# Side-chain changes at the interface of a minibinder and a bacterial BFN domain-containing protein

The starting design was a 92-residue helical minibinder, modelled against a bacterial BFN domain-containing protein. All structures and binding outcomes described here came from computation rather than experiment.

Starting design: MSLLDVLLIALNELEEEIEEGLLSTIAIQFNIFMYINKMADEVSEEDADSLFEDFKEAKGDPEKLLKLVQKMKKIAEKQIKEDYRSGKRKNQ

Target, possibly one domain of a longer protein: MLEVKVETVAQDLWDHHVVILREPTSNRVLPIWIGRAEAIAIALELQGEKPPRPLTHDLMRNMLEELGVRVVRVIIHDLVDSTYYATIYLEQMGRSFAIDSRPSDALALALRTGAPIFITGNVIDSLMDLNMEDDEMERFRRLMQQLEDEMGGEEGR

Co-folded model of the target and the binder:
């Protein structure tokens, strides 16, 4: 599995939000289209901004802290029919838990808790090298077109 | 408003963000690639191919990336004028 960092959140031309994950040792990125609320939550934490009231993901972090639960890591581990699947790994008093999650929520929580983020499985095949050469250019163009087509009639995931 | 009109607005915003140092090189590269993909169906094949070649050449060079954004704006403006001249575009 590969460790990644949240690089930024971007907005496409149709008000869709995309979180950009980056492999730290390369210019390879993984774009994931996410919901507006989750995009705002991620953007606020990246910028170090604290809203006057806790948002949903702040509340989640606060609840885990109050209960003595540590976020160990998050893993984005499957892409099935353009849907990404993630798992949040927790630990409480030596017990381990694995919680199914959307990538957007897992990322928002990982940023707030400092947990490392990993990708594995077929998700690795979706990495784009932004310093792409001819042999990757057409593949990345098709991937972007496919993602656009699937977002065209729907709001998010 | 047409896709090219929306693209031109987005390109102006991206240019400002680059000049103000608000974006990482990775964010700039991704936004440019995303916008070229949107433009490719709206401009000539020659113009689209030229943009993809410039993107490949620019890599992570901020000056080349800024020049590429400026070129994209010119191509979008040119295509908007062409669409009006040919009657492909209606004032709506």
């Amino acid at each position: 599995m590969l460790e990644v960092k949240v690089e930024t959140v971007a907005q496409d031309l149709w008000d869709h939000h995309v979180v950009i994950l980056r492999e730290p040792t390369s210019n390879r990125v993984l774009p994931i289209w996410i919901g507006r609320a989750e995009a705002i939550a991620i953007a606020l934490e990246l910028q170090g901004e604290k809203p006057p009231r806790p948002l949903t993901h702040d509340l989640m972090r606060n609840m885990l802290e109050e209960l003595g639960v540590r976020v160990v890591r998050v893993i984005i581990h499957d892409l099935v029919d353009s849907t990404y699947y993630a798992t949040i790994y927790l630990e409480q008093m030596g017990r381990s838990f694995a919680i199914d999650s959307r990538p957007s929520d897992a990322l928002a929580l990982a940023l707030r808790t400092g947990a490392p983020i990993f990708i594995t499985g077929n998700v690795i095949d979706s990495l784009m090298d932004l310093n792409m050469e001819d042999d990757e250019m057409e593949r990345f163009r098709r991937l972007m077109q496919q993602l656009e087509d699937e977002m065209g009639g729907e709001e998010g995931r | 408003m047409s896709l090219l009109d929306v693209l031109l607005i987005a390109l102006n915003e991206l240019e400002e963000e680059i000049e103000e140092g608000l974006l990482s090189t990775i964010a700039i590269q991704f936004n440019i690639f995303m916008y070229i993909n949107k433009m490719a169906d709206e401009v000539s094949e020659e113009d689209a191919d030229s943009l993809f070649e410039d993107f490949k050449e620019a890599k992570g060079d901020p000056e080349k990336l800024l020049k590429l954004v400026q070129k994209m704006k010119k191509i979008a403006e040119k295509q908007i004028k062409e669409d009006y001249r040919s009657g492909k575009r209606k004032n709506q």

The binder's second helix formed the centre of the interface. Its Ile26 and Phe30 lay against the target's strands and adjoining loops, while Phe33 sat among target Met132, Met137, Phe140, Arg141 and Met144. On one side, the binder's first helix met a target loop bearing Leu13 and Trp14. On the other, its third helix and the following loop ran along target residues Asn131 to Asp134.

## The polar margins and the central helix

Trial 1 introduced K59S and gave a poorer predicted binder than the starting design, which remained the template, meaning the best design so far. Binder Lys59 had rested against target Asn131 and formed a salt bridge with Glu133. Serine hydrogen-bonded to Asn131, but the bridge was gone, and binder Lys56 also lost contact with Glu133. A short, neutral side chain probably could not replace the charge pair.

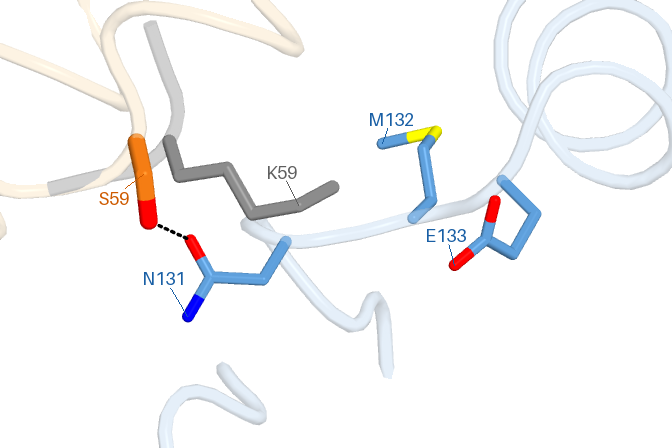
K59S beside target Asn131, Met132 and Glu133, with the old side chain in gray, the new one in orange and target residues in blue. Only one of the repeated predictions is pictured each time, with dashes for its possible hydrogen bonds; only those that persist from model to model count as bonds in the text.

With S24T, in trial 2, predicted binding was essentially unchanged, and the change was not kept. Serine and threonine at this binder loop position both hydrogen-bonded to target Glu7, suggesting that either hydroxyl served and the extra methyl group added little.

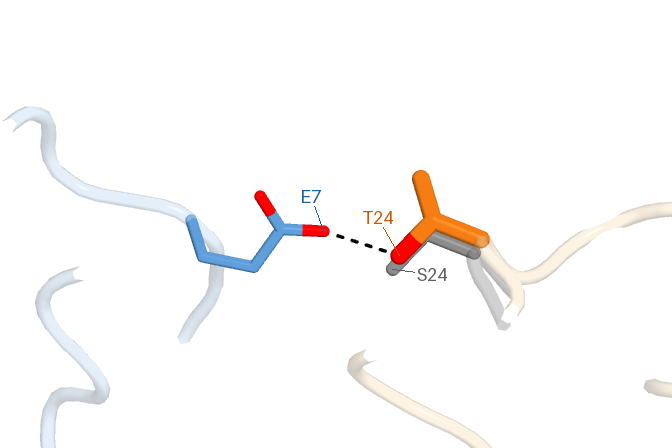
S24T shown with target Glu7.

Trial 3 combined F30Y/F33L/N37Y/F52Y and yielded a poorer predicted binder. Binder Tyr30 kept target Ile20 and Pro31 but exchanged Leu130 and Met144 for Met128, and the smaller Leu33 no longer reached target Arg141 or Met144. Binder Tyr37 added packing against the target helix and hydrogen bonds to its Gln145 and Glu148, while Tyr52 kept the partners of Phe52. The new contacts may have failed to offset looser central packing, although no single change could be blamed.

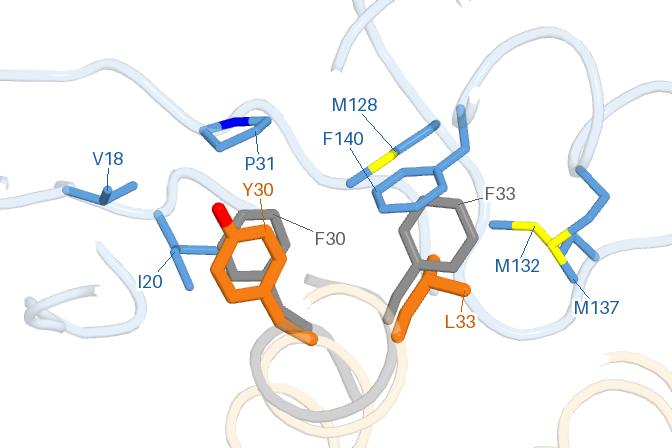
F30Y and F33L among target Val18, Ile20, Pro31, Met128, Met132, Met137 and Phe140.

K56Y, tested in trial 4, also made the design a poorer predicted binder. In the binder's third helix, Lys56 had formed a salt bridge with target Asp134. Tyrosine instead lay against target Met132 and Glu133 and hydrogen-bonded to the latter, which lost its bridge to binder Lys59. As in trial 1, this acidic stretch appeared to prefer positive charge to a neutral hydrogen bond.

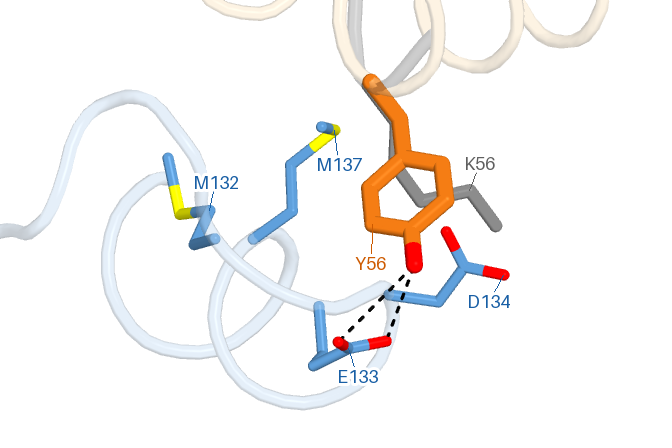
K56Y next to target Met132, Glu133, Asp134 and Met137.

## The flanking helices and the methionine-rich patch

In trial 5, V6K produced a better predicted binder, which became the template. Val6, in the binder's first helix, had packed against target Leu13. Lysine only grazed Leu13 and Trp14, while binder Leu3 gained contact with Leu13. The helix may have settled differently against the loop, but these small shifts did not clearly explain the gain.

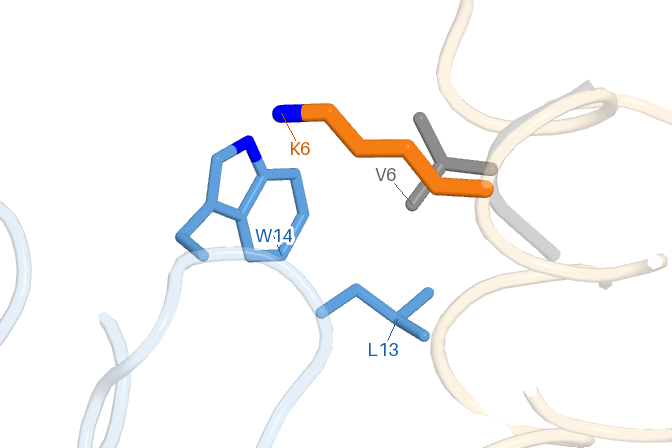
V6K beside target Leu13 and Trp14.

Trial 6 applied I26Y/A27T/F52E/K56Y, and the result was a far poorer predicted binder. Binder Tyr26 retained the isoleucine's partners and added a hydrogen bond to the backbone of target Ser26, and Thr27 made fuller contact with target Thr8. However, binder Glu52 lost the packing against target Arg141, and the salt bridges to Glu133 and Asp134 disappeared again. K56Y, already unfavorable alone, plausibly contributed, but the share of each change was unresolved.

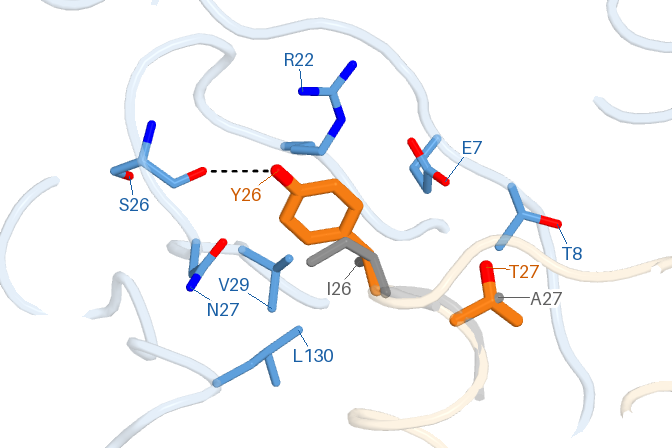
I26Y and A27T with target Glu7, Thr8, Arg22, Ser26, Asn27, Val29 and Leu130.

The single change F55K left trial 7 with a poorer predicted binder. Binder Phe55 had rested on target Met132, whereas lysine lay against Met137. Binder Phe33 also lost Met132, and Phe52 and Leu3 lost target Arg141 and Leu13, respectively. A new hydrogen bond from binder Lys38 to target Gln145 apparently did not compensate. The aromatic ring probably supported a nonpolar cluster in which a charged group was ill suited.

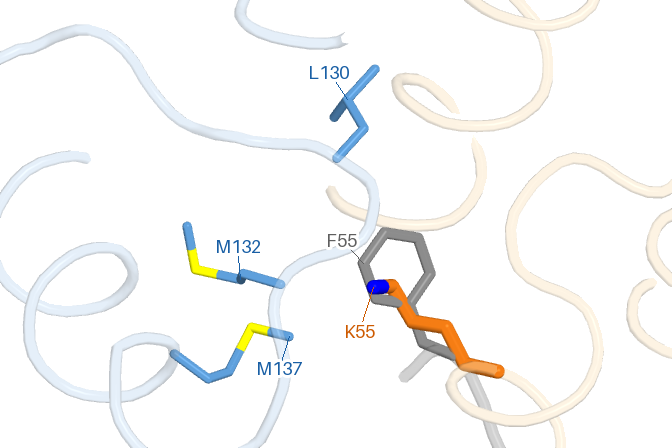
F55K near target Leu130, Met132 and Met137.

Trial 8 tested E13K, which made neither a better nor a poorer predicted binder, so the template stood. Neither side chain at this first-helix position held a lasting contact with the target, consistent with the neutral outcome. A hydrogen bond appeared between binder Asn37 and target Arg141, without evident benefit.

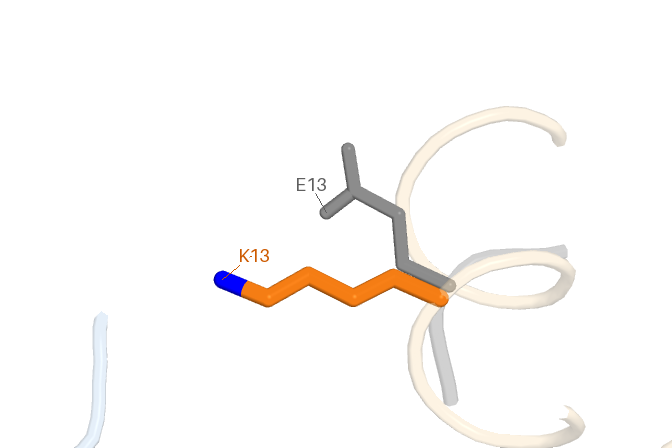
E13K, with no target residue near enough to be drawn.

L7M/A10S/F33Q/M34I, in trial 9, gave a far poorer predicted binder. The complex could not be modelled reliably, so new contacts could not be assigned. In the template, binder Leu7 and, marginally, Ala10 had met target Leu13, and Met34 had lain against target Asp12 and Met144. Placing polar glutamine in the largely nonpolar site of binder Phe33 was a plausible cause, though it was not tested separately.

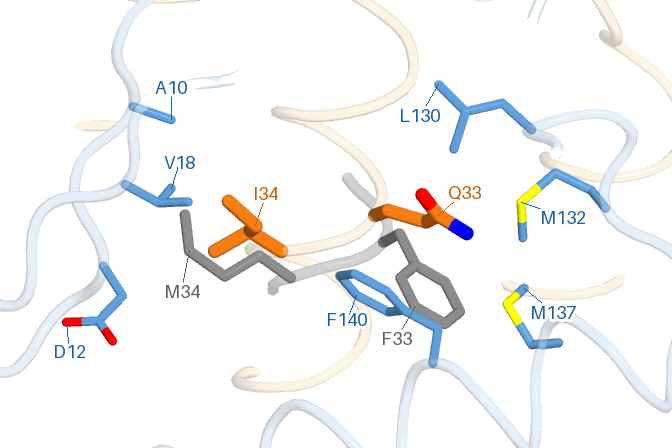
F33Q and M34I with target Ala10, Asp12, Val18, Leu130, Met132, Met137 and Phe140.

## The periphery and the second and third helices

Trial 10 brought together L3V/E13K/E19K/D41E; the design was a better predicted binder, and all four changes entered the template. Binder Val3 only brushed target Leu13 and Trp14, where leucine had packed against both. Binder Lys13 came marginally within reach of target Gln11, Lys19 made no sustained contact, and Glu41, like the aspartate before it, skimmed target Gln145. These contacts did not account for the gain. Added positive charge might have suited the acidic target, although E13K alone had made no clear difference.

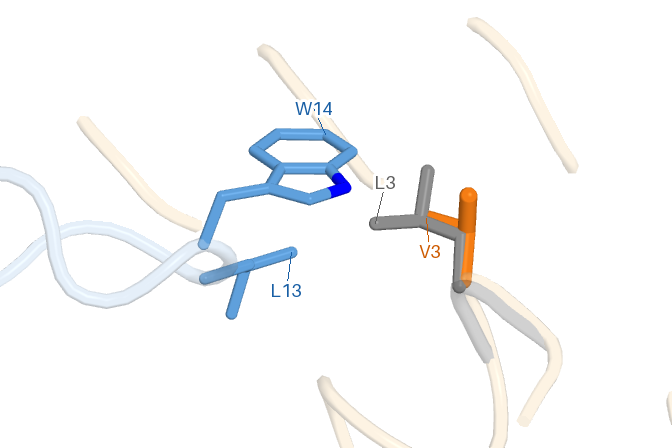
L3V beside target Leu13 and Trp14.

In trial 11, M34R/E41G/F55W/G60Y turned the template into a far poorer predicted binder. Binder Arg34 formed a salt bridge with target Asp12, and Tyr60 hydrogen-bonded to target Asn27 and Asn131. Against this, binder Trp55 left target Met132 for Leu130 and Met137, binder Gln29 lost its hydrogen bond to Asn131, and the first helix rearranged its contacts with target Leu13 and Trp14. Glycine at position 41 may also have destabilized the second helix. The individual effects were inseparable, but added polar contacts did not guarantee improvement.

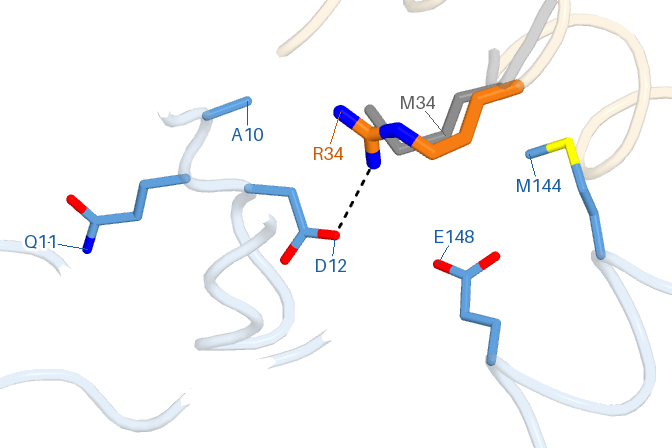
M34R among target Ala10, Gln11, Asp12, Met144 and Glu148.

F33E/A40K/F52H/K59Q followed in trial 12 and likewise made a far poorer predicted binder. No dependable placement on the target emerged. Binder Phe33 and Phe52 had both packed against target Met137 and Arg141, Ala40 had lain at the edge of Arg141, and Lys59 had contacted target Asn131. Burying a carboxylate at position 33 would probably be costly, though the other changes could also have contributed.

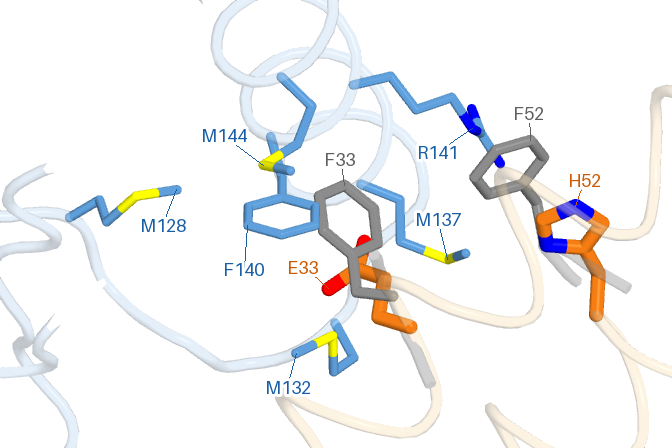
F33E and F52H with target Met128, Met132, Met137, Phe140, Arg141 and Met144.

Trial 13 made one change, I36L, and the resulting better predicted binder was adopted as the template. Neither residue at this second-helix position engaged the target steadily. Elsewhere, binder Lys38 gained packing against target Glu148, while binder Phe33 lost target Met137. Leucine generally favors helices more than the β-branched isoleucine does, so the benefit may have arisen within the binder itself.

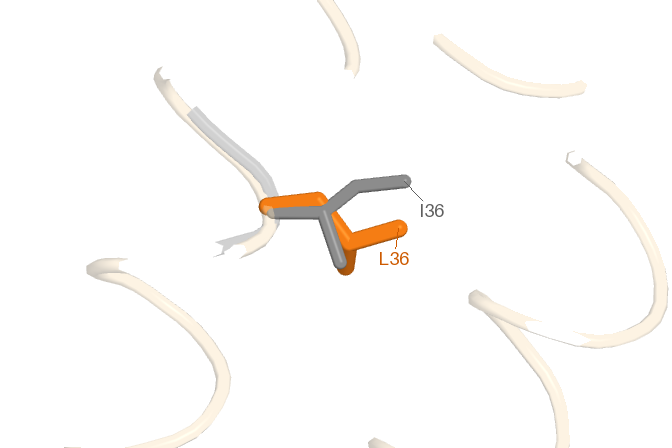
I36L, with no target residue close enough to appear.

After N31D, in trial 14, the design was a comparable predicted binder, and the template kept asparagine. Both side chains at this second-helix position made only glancing contact with target Ala10, so the new charge seemingly had little to act on.

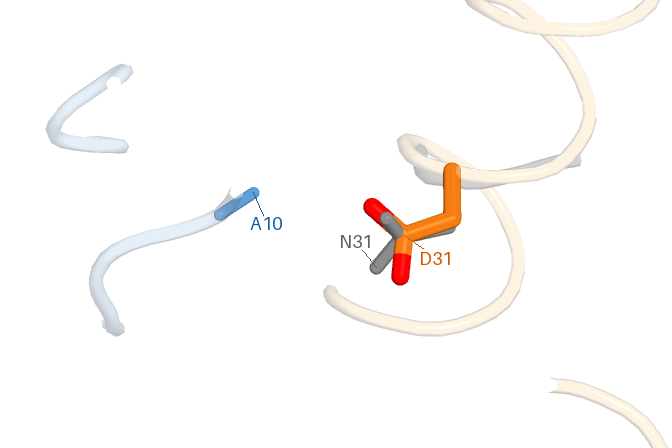
N31D near target Ala10.

Trial 15 introduced K6I/Q29L/F55L/K56Q and returned a far poorer predicted binder, which was discarded. Its position on the target was too uncertain for contacts to be read. In the template, binder Lys6 had touched target Leu13, and Gln29 had hydrogen-bonded to target Asn131 and the Leu130 backbone. Binder Phe55 had covered target Met132, and Lys56 had paired with target Asp134. Leucine could not supply those side-chain hydrogen bonds, nor glutamine the salt bridge, so several neighboring attachments may have failed together.

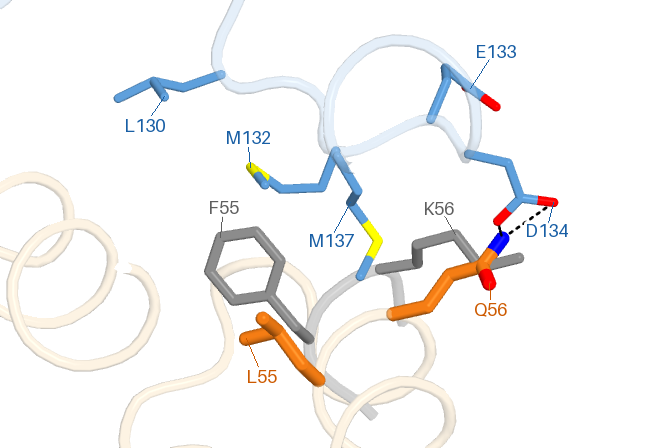
K56Q and F55L alongside target Leu130, Met132, Glu133, Asp134 and Met137.

## The interface as a whole

The best design came from trial 13 and carried L3V/V6K/E13K/E19K/I36L/D41E. It was a far better predicted binder than the starting design, and its interface was modelled with confidence.

Final design: MSVLDKLLIALNKLEEEIKEGLLSTIAIQFNIFMYLNKMAEEVSEEDADSLFEDFKEAKGDPEKLLKLVQKMKKIAEKQIKEDYRSGKRKNQ

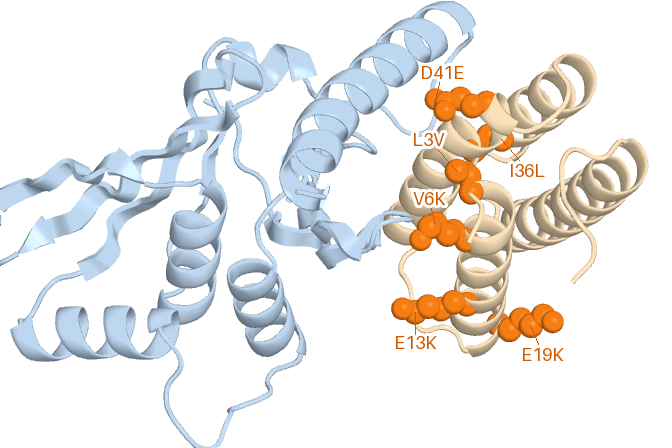
The final complex, with the target in pale blue, the binder in pale orange and side chains that differ from the start as orange spheres.

The predictions favored preserving a nonpolar centre: binder Ile26 and Phe30 against the target's strands, and Phe33, Met34, Phe52 and Phe55 around target Met132, Met137 and Met144. Of these, only Phe55 was tested alone. Around that centre, the favored designs kept a hydroxyl at binder position 24 for target Glu7, Gln29 for the target's Leu130 backbone and Asn131, and Leu7 and Tyr35 against target Leu13. They also kept lysines at binder positions 38, 56 and 59, opposite target Glu148, Asp134 and Glu133, respectively.

Predicted gains came from peripheral or noncontacting positions, through designs with lysines in the first helix and leucine at position 36. The predictions disfavored designs that put polar or charged groups in place of the central phenylalanines, or that traded the salt bridges of binder Lys56 and Lys59 for neutral hydrogen bonds.